An arginine wedged between two aspartates gave this site a tight cluster of opposing charges. It belonged to our target, 3-oxoacyl-[acyl-carrier-protein] synthase 3. All the structures and effects here came from a computational model, so take them as plausible predictions, unverified by experiment.

Here was the target: MTSKIIGVGNYIPPETITNLFFDQHHFINKNGESLKEPNDIIARKLKEITGIEERRYASENQVTSDLGLIAAQRAIENSKIDPETLDYIIFAHNFGDVRSGTVQSDSVPSLASRVKHLLKIKNNFCVAYDVLFGCPGWIEGVIQANAFIRSGIAKRCLVIGAETLSRVVDIHDRDSMIYADGAGAAILEASDDDSGIQSHLSASYTLNEKDFLFFGKSYNNESCPDTKYIKMDGRKIYEFALVNVADAMKKCMDASGYTIDQLDKIIIHQANEKMDEAIVKRFYQLYDLPMPENIMPMVISKLGNSSVATIPTLLTMILDGELPSHEIKKGDVVLFASVGAGMNINSFVYKF

And here was the starting minibinder: MKRKLTPREQIIHDDAEEVMKDALRFYQFEARRDGEDLSNEELIALTVQTVLSPDYLARHGSGEFLDDLREHLAELYREELGIDPFAGR

Backbone model:
Amino acid sequence: MTSKIIGVGNYIPPETITNLFFDQHHFINKNGESLKEPNDIIARKLKEITGIEERRYASENQVTSDLGLIAAQRAIENSKIDPETLDYIIFAHNFGDVRSGTVQSDSVPSLASRVKHLLKIKNNFCVAYDVLFGCPGWIEGVIQANAFIRSGIAKRCLVIGAETLSRVVDIHDRDSMIYADGAGAAILEASDDDSGIQSHLSASYTLNEKDFLFFGKSYNNESCPDTKYIKMDGRKIYEFALVNVADAMKKCMDASGYTIDQLDKIIIHQANEKMDEAIVKRFYQLYDLPMPENIMPMVISKLGNSSVATIPTLLTMILDGELPSHEIKKGDVVLFASVGAGMNINSFVYKF
Amino acid sequence: MKRKLTPREQIIHDDAEEVMKDALRFYQFEARRDGEDLSNEELIALTVQTVLSPDYLARHGSGEFLDDLREHLAELYREELGIDPFAGR
Repeated sequence: MTSKIIGVGNYIPPETITNLFFDQHHFINKNGESLKEPNDIIARKLKEITGIEERRYASENQVTSDLGLIAAQRAIENSKIDPETLDYIIFAHNFGDVRSGTVQSDSVPSLASRVKHLLKIKNNFCVAYDVLFGCPGWIEGVIQANAFIRSGIAKRCLVIGAETLSRVVDIHDRDSMIYADGAGAAILEASDDDSGIQSHLSASYTLNEKDFLFFGKSYNNESCPDTKYIKMDGRKIYEFALVNVADAMKKCMDASGYTIDQLDKIIIHQANEKMDEAIVKRFYQLYDLPMPENIMPMVISKLGNSSVATIPTLLTMILDGELPSHEIKKGDVVLFASVGAGMNINSFVYKF
Repeated sequence: MKRKLTPREQIIHDDAEEVMKDALRFYQFEARRDGEDLSNEELIALTVQTVLSPDYLARHGSGEFLDDLREHLAELYREELGIDPFAGR
């Protein structure tokens, strides 16, 4: 019994936000002082370090669950299933529905329940709930769906990851340039063939690490002090990722029963291009090998970091043929990995 | 006198150089967000304590290779920044 992905879908908001959008922003440091470099220099350095040139923002009329709904509809269409046959709808997000022009998170009822309602599913035994797990939330939803399928609790699960991060950024924080909006979804089904999820691993590092990615005050001292925004200690996150993610990937890969030379692609959370390259190089070093060319698809330059949505969005783009140099074929072995707030790391190996 | 590196040792050696350069850029970019401008000594200390730590390097080799790798990285730091990060061990 394996869990197979039988349909995928994404939603990439149509509005492109270039680095020029930020030229008029007033960036402030943690001490309340204006940053000294001009914003066009900051943006150029951001691109050189992270790879990010552009990102997408949801339209004013959309909230997170609306993005998730579109991705879910596309996954259902792609799979050709009857939605009444879904046993679970699992929605990964970190901030709930946030109306444009506000910062208030709205998570009751769950975003999964909102999507189920809008899909008009009548089956009351289709269980809908949310996963709060940082950027790795979509992979964790996939791992939970796999557990339900292998135990016999479920035969079909819809796993959604969606964010409207643009609504919870501090506009005075330079790091606001990193975040994006989007959604991706996959449908997992019980299967008896040899394809599907082969292994998985999840880890939570909290003792010293819980505050590396958190909600905190605006750097503008004149802002309302009770309003909180996504904040990160980029240095600590970078160090954490380079120290820990490759070892986790190796444990997951070794548990799959496949050898490293059988690995065809690595789909890694789209947070920082240079960091992701370093992580994958360290992963291959554990096998005494160089990183292969074209092993790690990247879309971060155009899409930025949409947290839980990055991996299912990228997977859908590859399977739809939108990245011609990164084809995935039947029989290919793919390693998925993500890192984010908790601090959490997870991974799974999938045979297509 | 340096010996010829094995293919494995060469991979680690080349990747350590690239990681060092990328981390130096990243740490300065992060510091400037915080209103700081790190000295070359501070940048080296951060990379040596974390992403290129002695413990990390030791996982990938021992004995002669580790000494050779440290010497190579010290040369690169001297070339890029004018400082030997491993002085005094």

The binder's long first helix supplied most of the interface, with help from its second and third.

## Mutant 1

We began with A23D and Y27L, in the first helix, and predicted affinity decreased. D23 added a hydrogen bond to target Y238. But Y27 had lain against target R235, Y238 and E239, hydrogen-bonding to the last, whereas leucine reached only R235. Either the lost ring or the new charge could have been responsible.

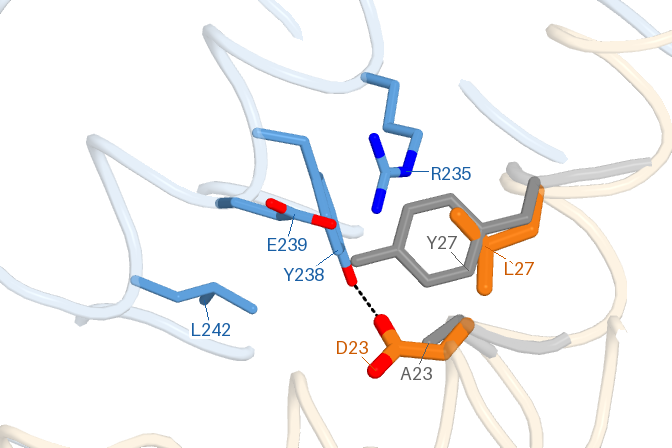
A23D and Y27L beside target R235, Y238, E239 and L242, with old side chains gray, new ones orange and target residues blue. In every panel, a dashed line is a polar contact in that particular model; the discussion ignores those that don't recur across predictions.

## Mutant 2

Y27D with Y56D scored far below the starting design. Both rings were gone, including the third-helix tyrosine that had met target R282 and Q285. The binder could not be placed reliably, so its new contacts were unknown.

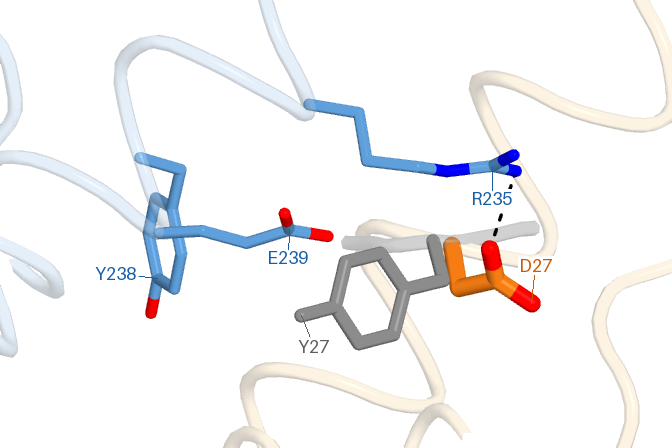
Y27D with target R235, Y238 and E239.

## Mutant 3

R33F, near the end of the first helix, was predicted to bind more tightly and became the running best. Arginine had formed salt bridges with target D173 and D175 while pressing against the positive R174. Phenylalanine instead nestled against target N29, L35, R174 and Y219, and its backbone hydrogen-bonded to target K30. Broader packing may have offset the lost bridges.

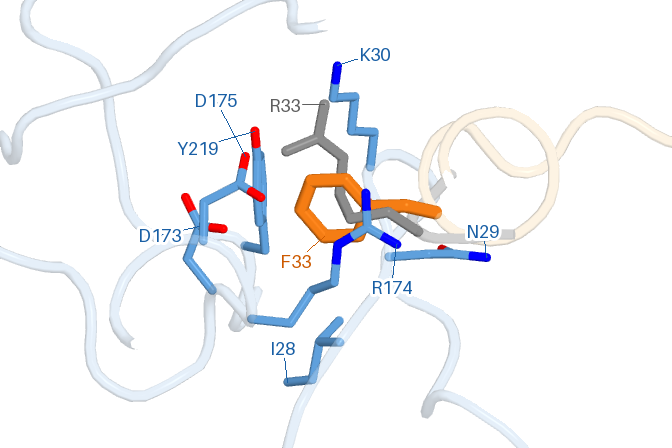
R33F among target N29, K30, D173, R174, D175 and Y219.

## Mutant 4

Pairing the reversal F33R with Y56G left predicted affinity essentially unchanged. Arginine recovered its salt bridges and added a hydrogen bond to the backbone of target M232, while glycine hardly reached target R282. The two effects could not be separated, and F33 and Y56 stayed.

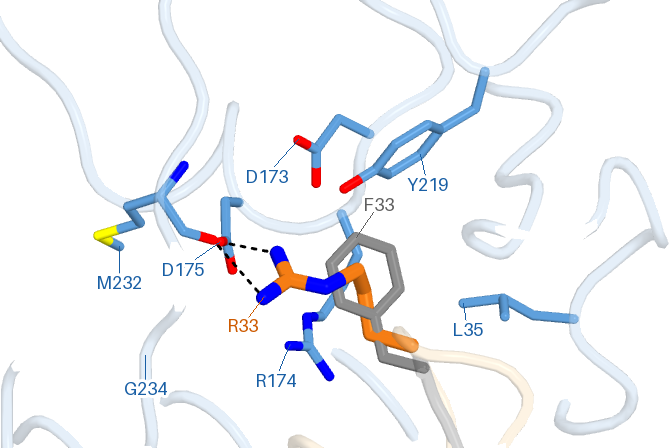
F33R near target D173, R174, D175, Y219 and M232.

## Mutant 5

Together, E30K and D34N were expected to reduce affinity sharply. These first-helix acids had paired with target R174 and K30, respectively. No dependable structure emerged, but lysine would plausibly repel that arginine, and asparagine cannot form a salt bridge.

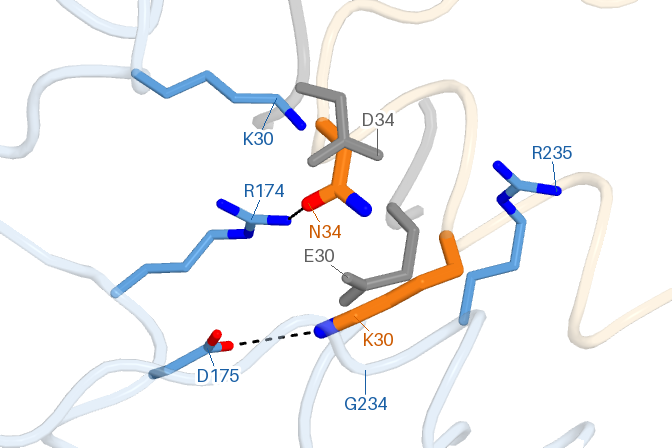
E30K and D34N with target K30, R174 and D175.

## Mutant 6

F29L, on its own, was computed to be strongly unfavorable. The first-helix ring had touched target I42, K45, L46, I49 and R174; leucine kept only K45 and I49. Being hydrophobic was apparently not enough without the size and shape to fill this patch.

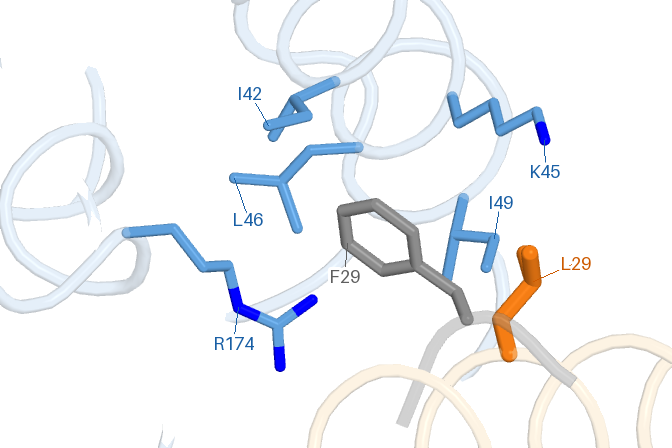
F29L against target I42, K45, L46, I49 and R174.

## Mutant 7

With R8Y and A23G, predicted affinity decreased steeply. Tyrosine still leaned on target D288 but gave up the salt bridge, and glycine lost most of alanine's contact with target Y238. Glycine may also have loosened the first helix.

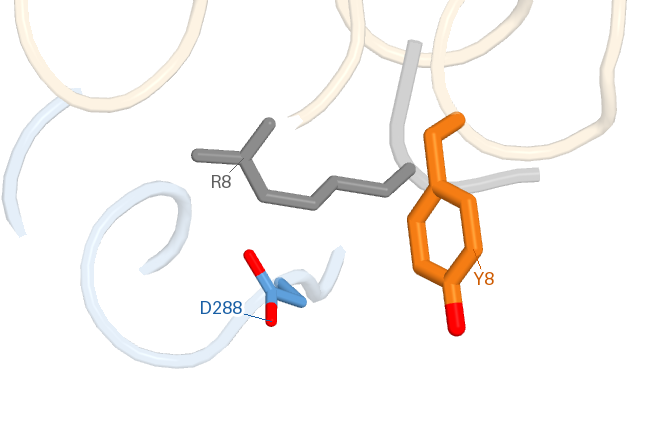
R8Y beside target D288.

## Mutant 8

V51M and R59N, in the second and third helices, scored below the running best. Position 51 lost its backbone hydrogen bond to target R282. The short, neutral N59 kept neither arginine's salt bridge with target D247 nor its packing against target L286.

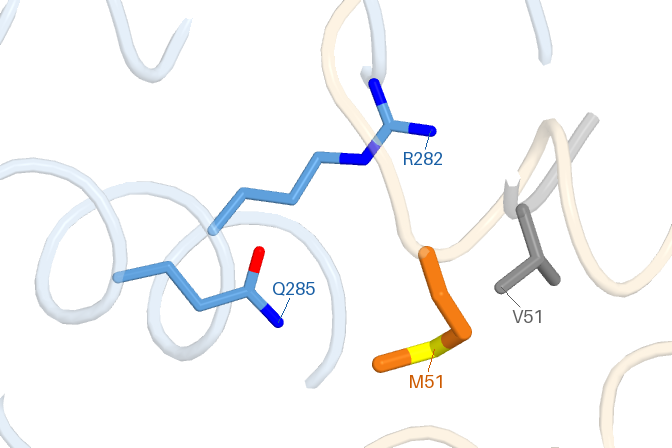
V51M near target R282 and Q285, with the old binder overlaid on the new pose.

## Mutant 9

The mutant carrying F29Y and F86L was predicted to bind much more weakly. Tyrosine hydrogen-bonded to target E48 but let go of I42, L46 and R174, as leucine had. Perhaps its hydroxyl suited that patch poorly, though the loop mutation F86L also removed a contact with target K45.

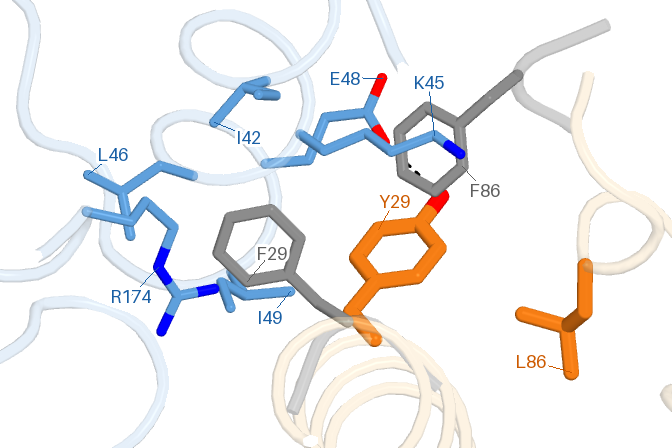
F29Y and F86L with target I42, K45, L46, E48, I49 and R174.

## Mutant 10

F33Y plus V51Q was computed to be highly unfavorable. The ring at 33 traded target N29 and Y219 for E37, I42 and K45, hydrogen-bonding to E37, and binder F29 lost its backbone bond to target R174. Q51 preserved the bond to target R282. These shifts did not clearly explain so large a drop.

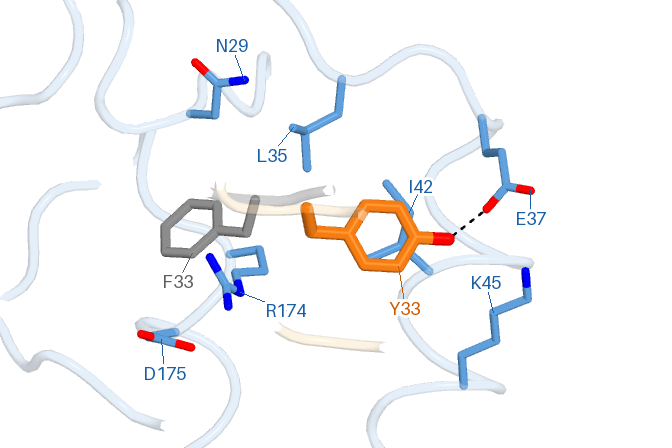
F33Y among target N29, L35, E37, I42, K45 and R174.

## Mutant 11

Y27H and Y56R were expected to reduce affinity greatly. Histidine hydrogen-bonded to target R235 but no longer reached Y238 or E239. R56 kept the bond to target Q285, yet brought a positive charge close to target R282, where a ring had packed. Both changes may have contributed.

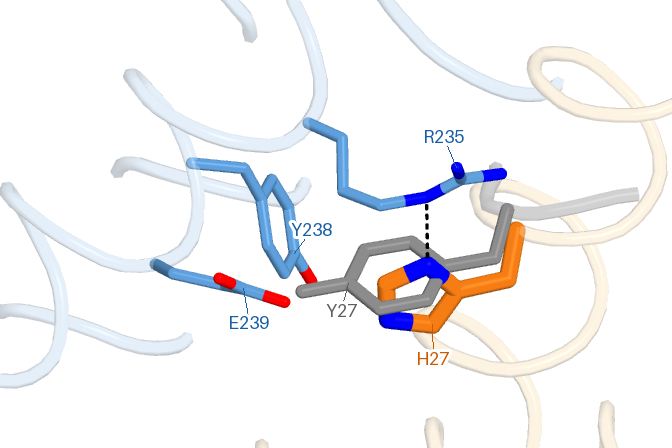
Y27H beside target R235, Y238 and E239.

## Mutant 12

Predicted affinity increased with I12L and Y77A, and both joined F33 in the running best. In the first helix, leucine settled against target Q285, which isoleucine had only grazed. Position 77, in the fourth helix, had no lasting target contact before or after. Elsewhere, binder D34 gained a salt bridge with target R174 while binder F33 moved off it, so the cause remained uncertain.

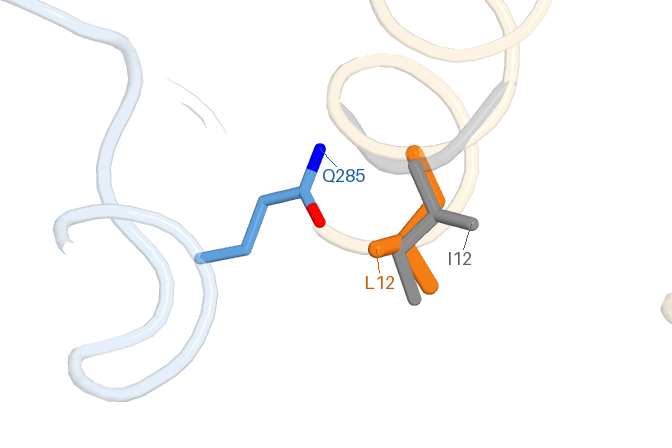
I12L next to target Q285.

## Mutant 13

F33K with A58R was expected to enhance affinity, and both mutations were carried forward. The ring had by then rested on target L35, E37 and I42. Lysine instead bridged to target D175, lay along R174 and Y219, and hydrogen-bonded to the backbones of K30 and M232. Those contacts may have outweighed repulsion from R174. R58, in the third helix, made no consistent target contact, though an indirect contribution was possible.

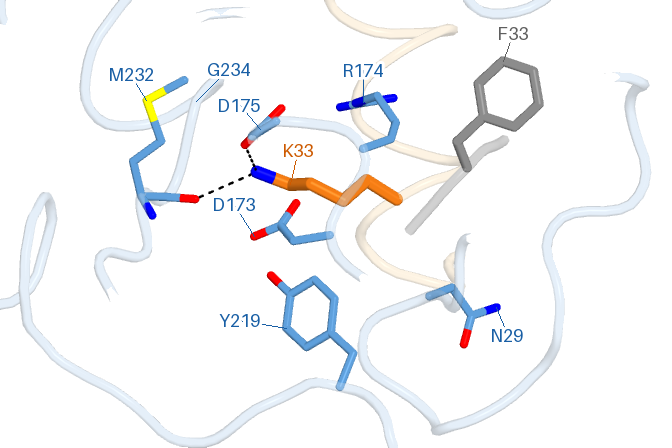
F33K among target D173, R174, D175, Y219 and M232.

## Mutant 14

D15N and E18D scored about level with the running best and were not kept. N15 still touched target K281 and hydrogen-bonded to Q285, and the shorter D18 still bridged to K281. These conservative first-helix mutations apparently preserved what mattered.

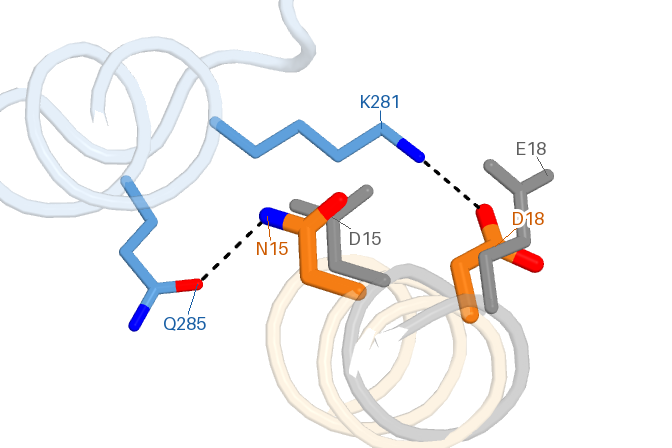
D15N and E18D facing target K281 and Q285.

## What the predictions favored

The overall best was mutant 13, which carried I12L, R33K, A58R and Y77A relative to the start and scored far above it.

Its sequence was: MKRKLTPREQILHDDAEEVMKDALRFYQFEARKDGEDLSNEELIALTVQTVLSPDYLRRHGSGEFLDDLREHLAELAREELGIDPFAGR

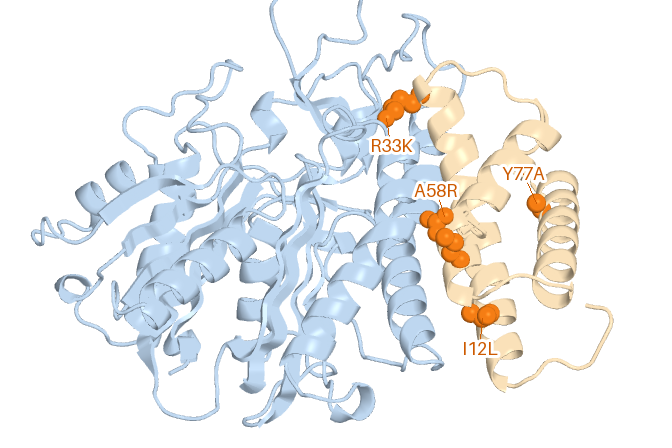
The final complex, with the target pale blue, the binder pale orange and side chains that differ from the start as orange spheres.

So what did this target want? Most clearly, the predictions favored phenylalanine at binder position 29, against target I42, L46 and I49. Binder A23, F26 and Y27 covered target Y238, and binder Y56 lay on target R282. Around them, binder R8, E30 and R59 met opposite charges at target D288, R174 and D247, although none of these three was mutated alone.

Binder position 33 accepted either phenylalanine's packing or lysine's reach toward target D175, and positions 15 and 18 tolerated conservative swaps. The predictions argued against leucine at 29 and, with the caution that paired mutations deserve, against tyrosine at 29 or 33, smaller residues at 27, glycine at 23, and positive charges at 30 or 56, opposite the target's arginines.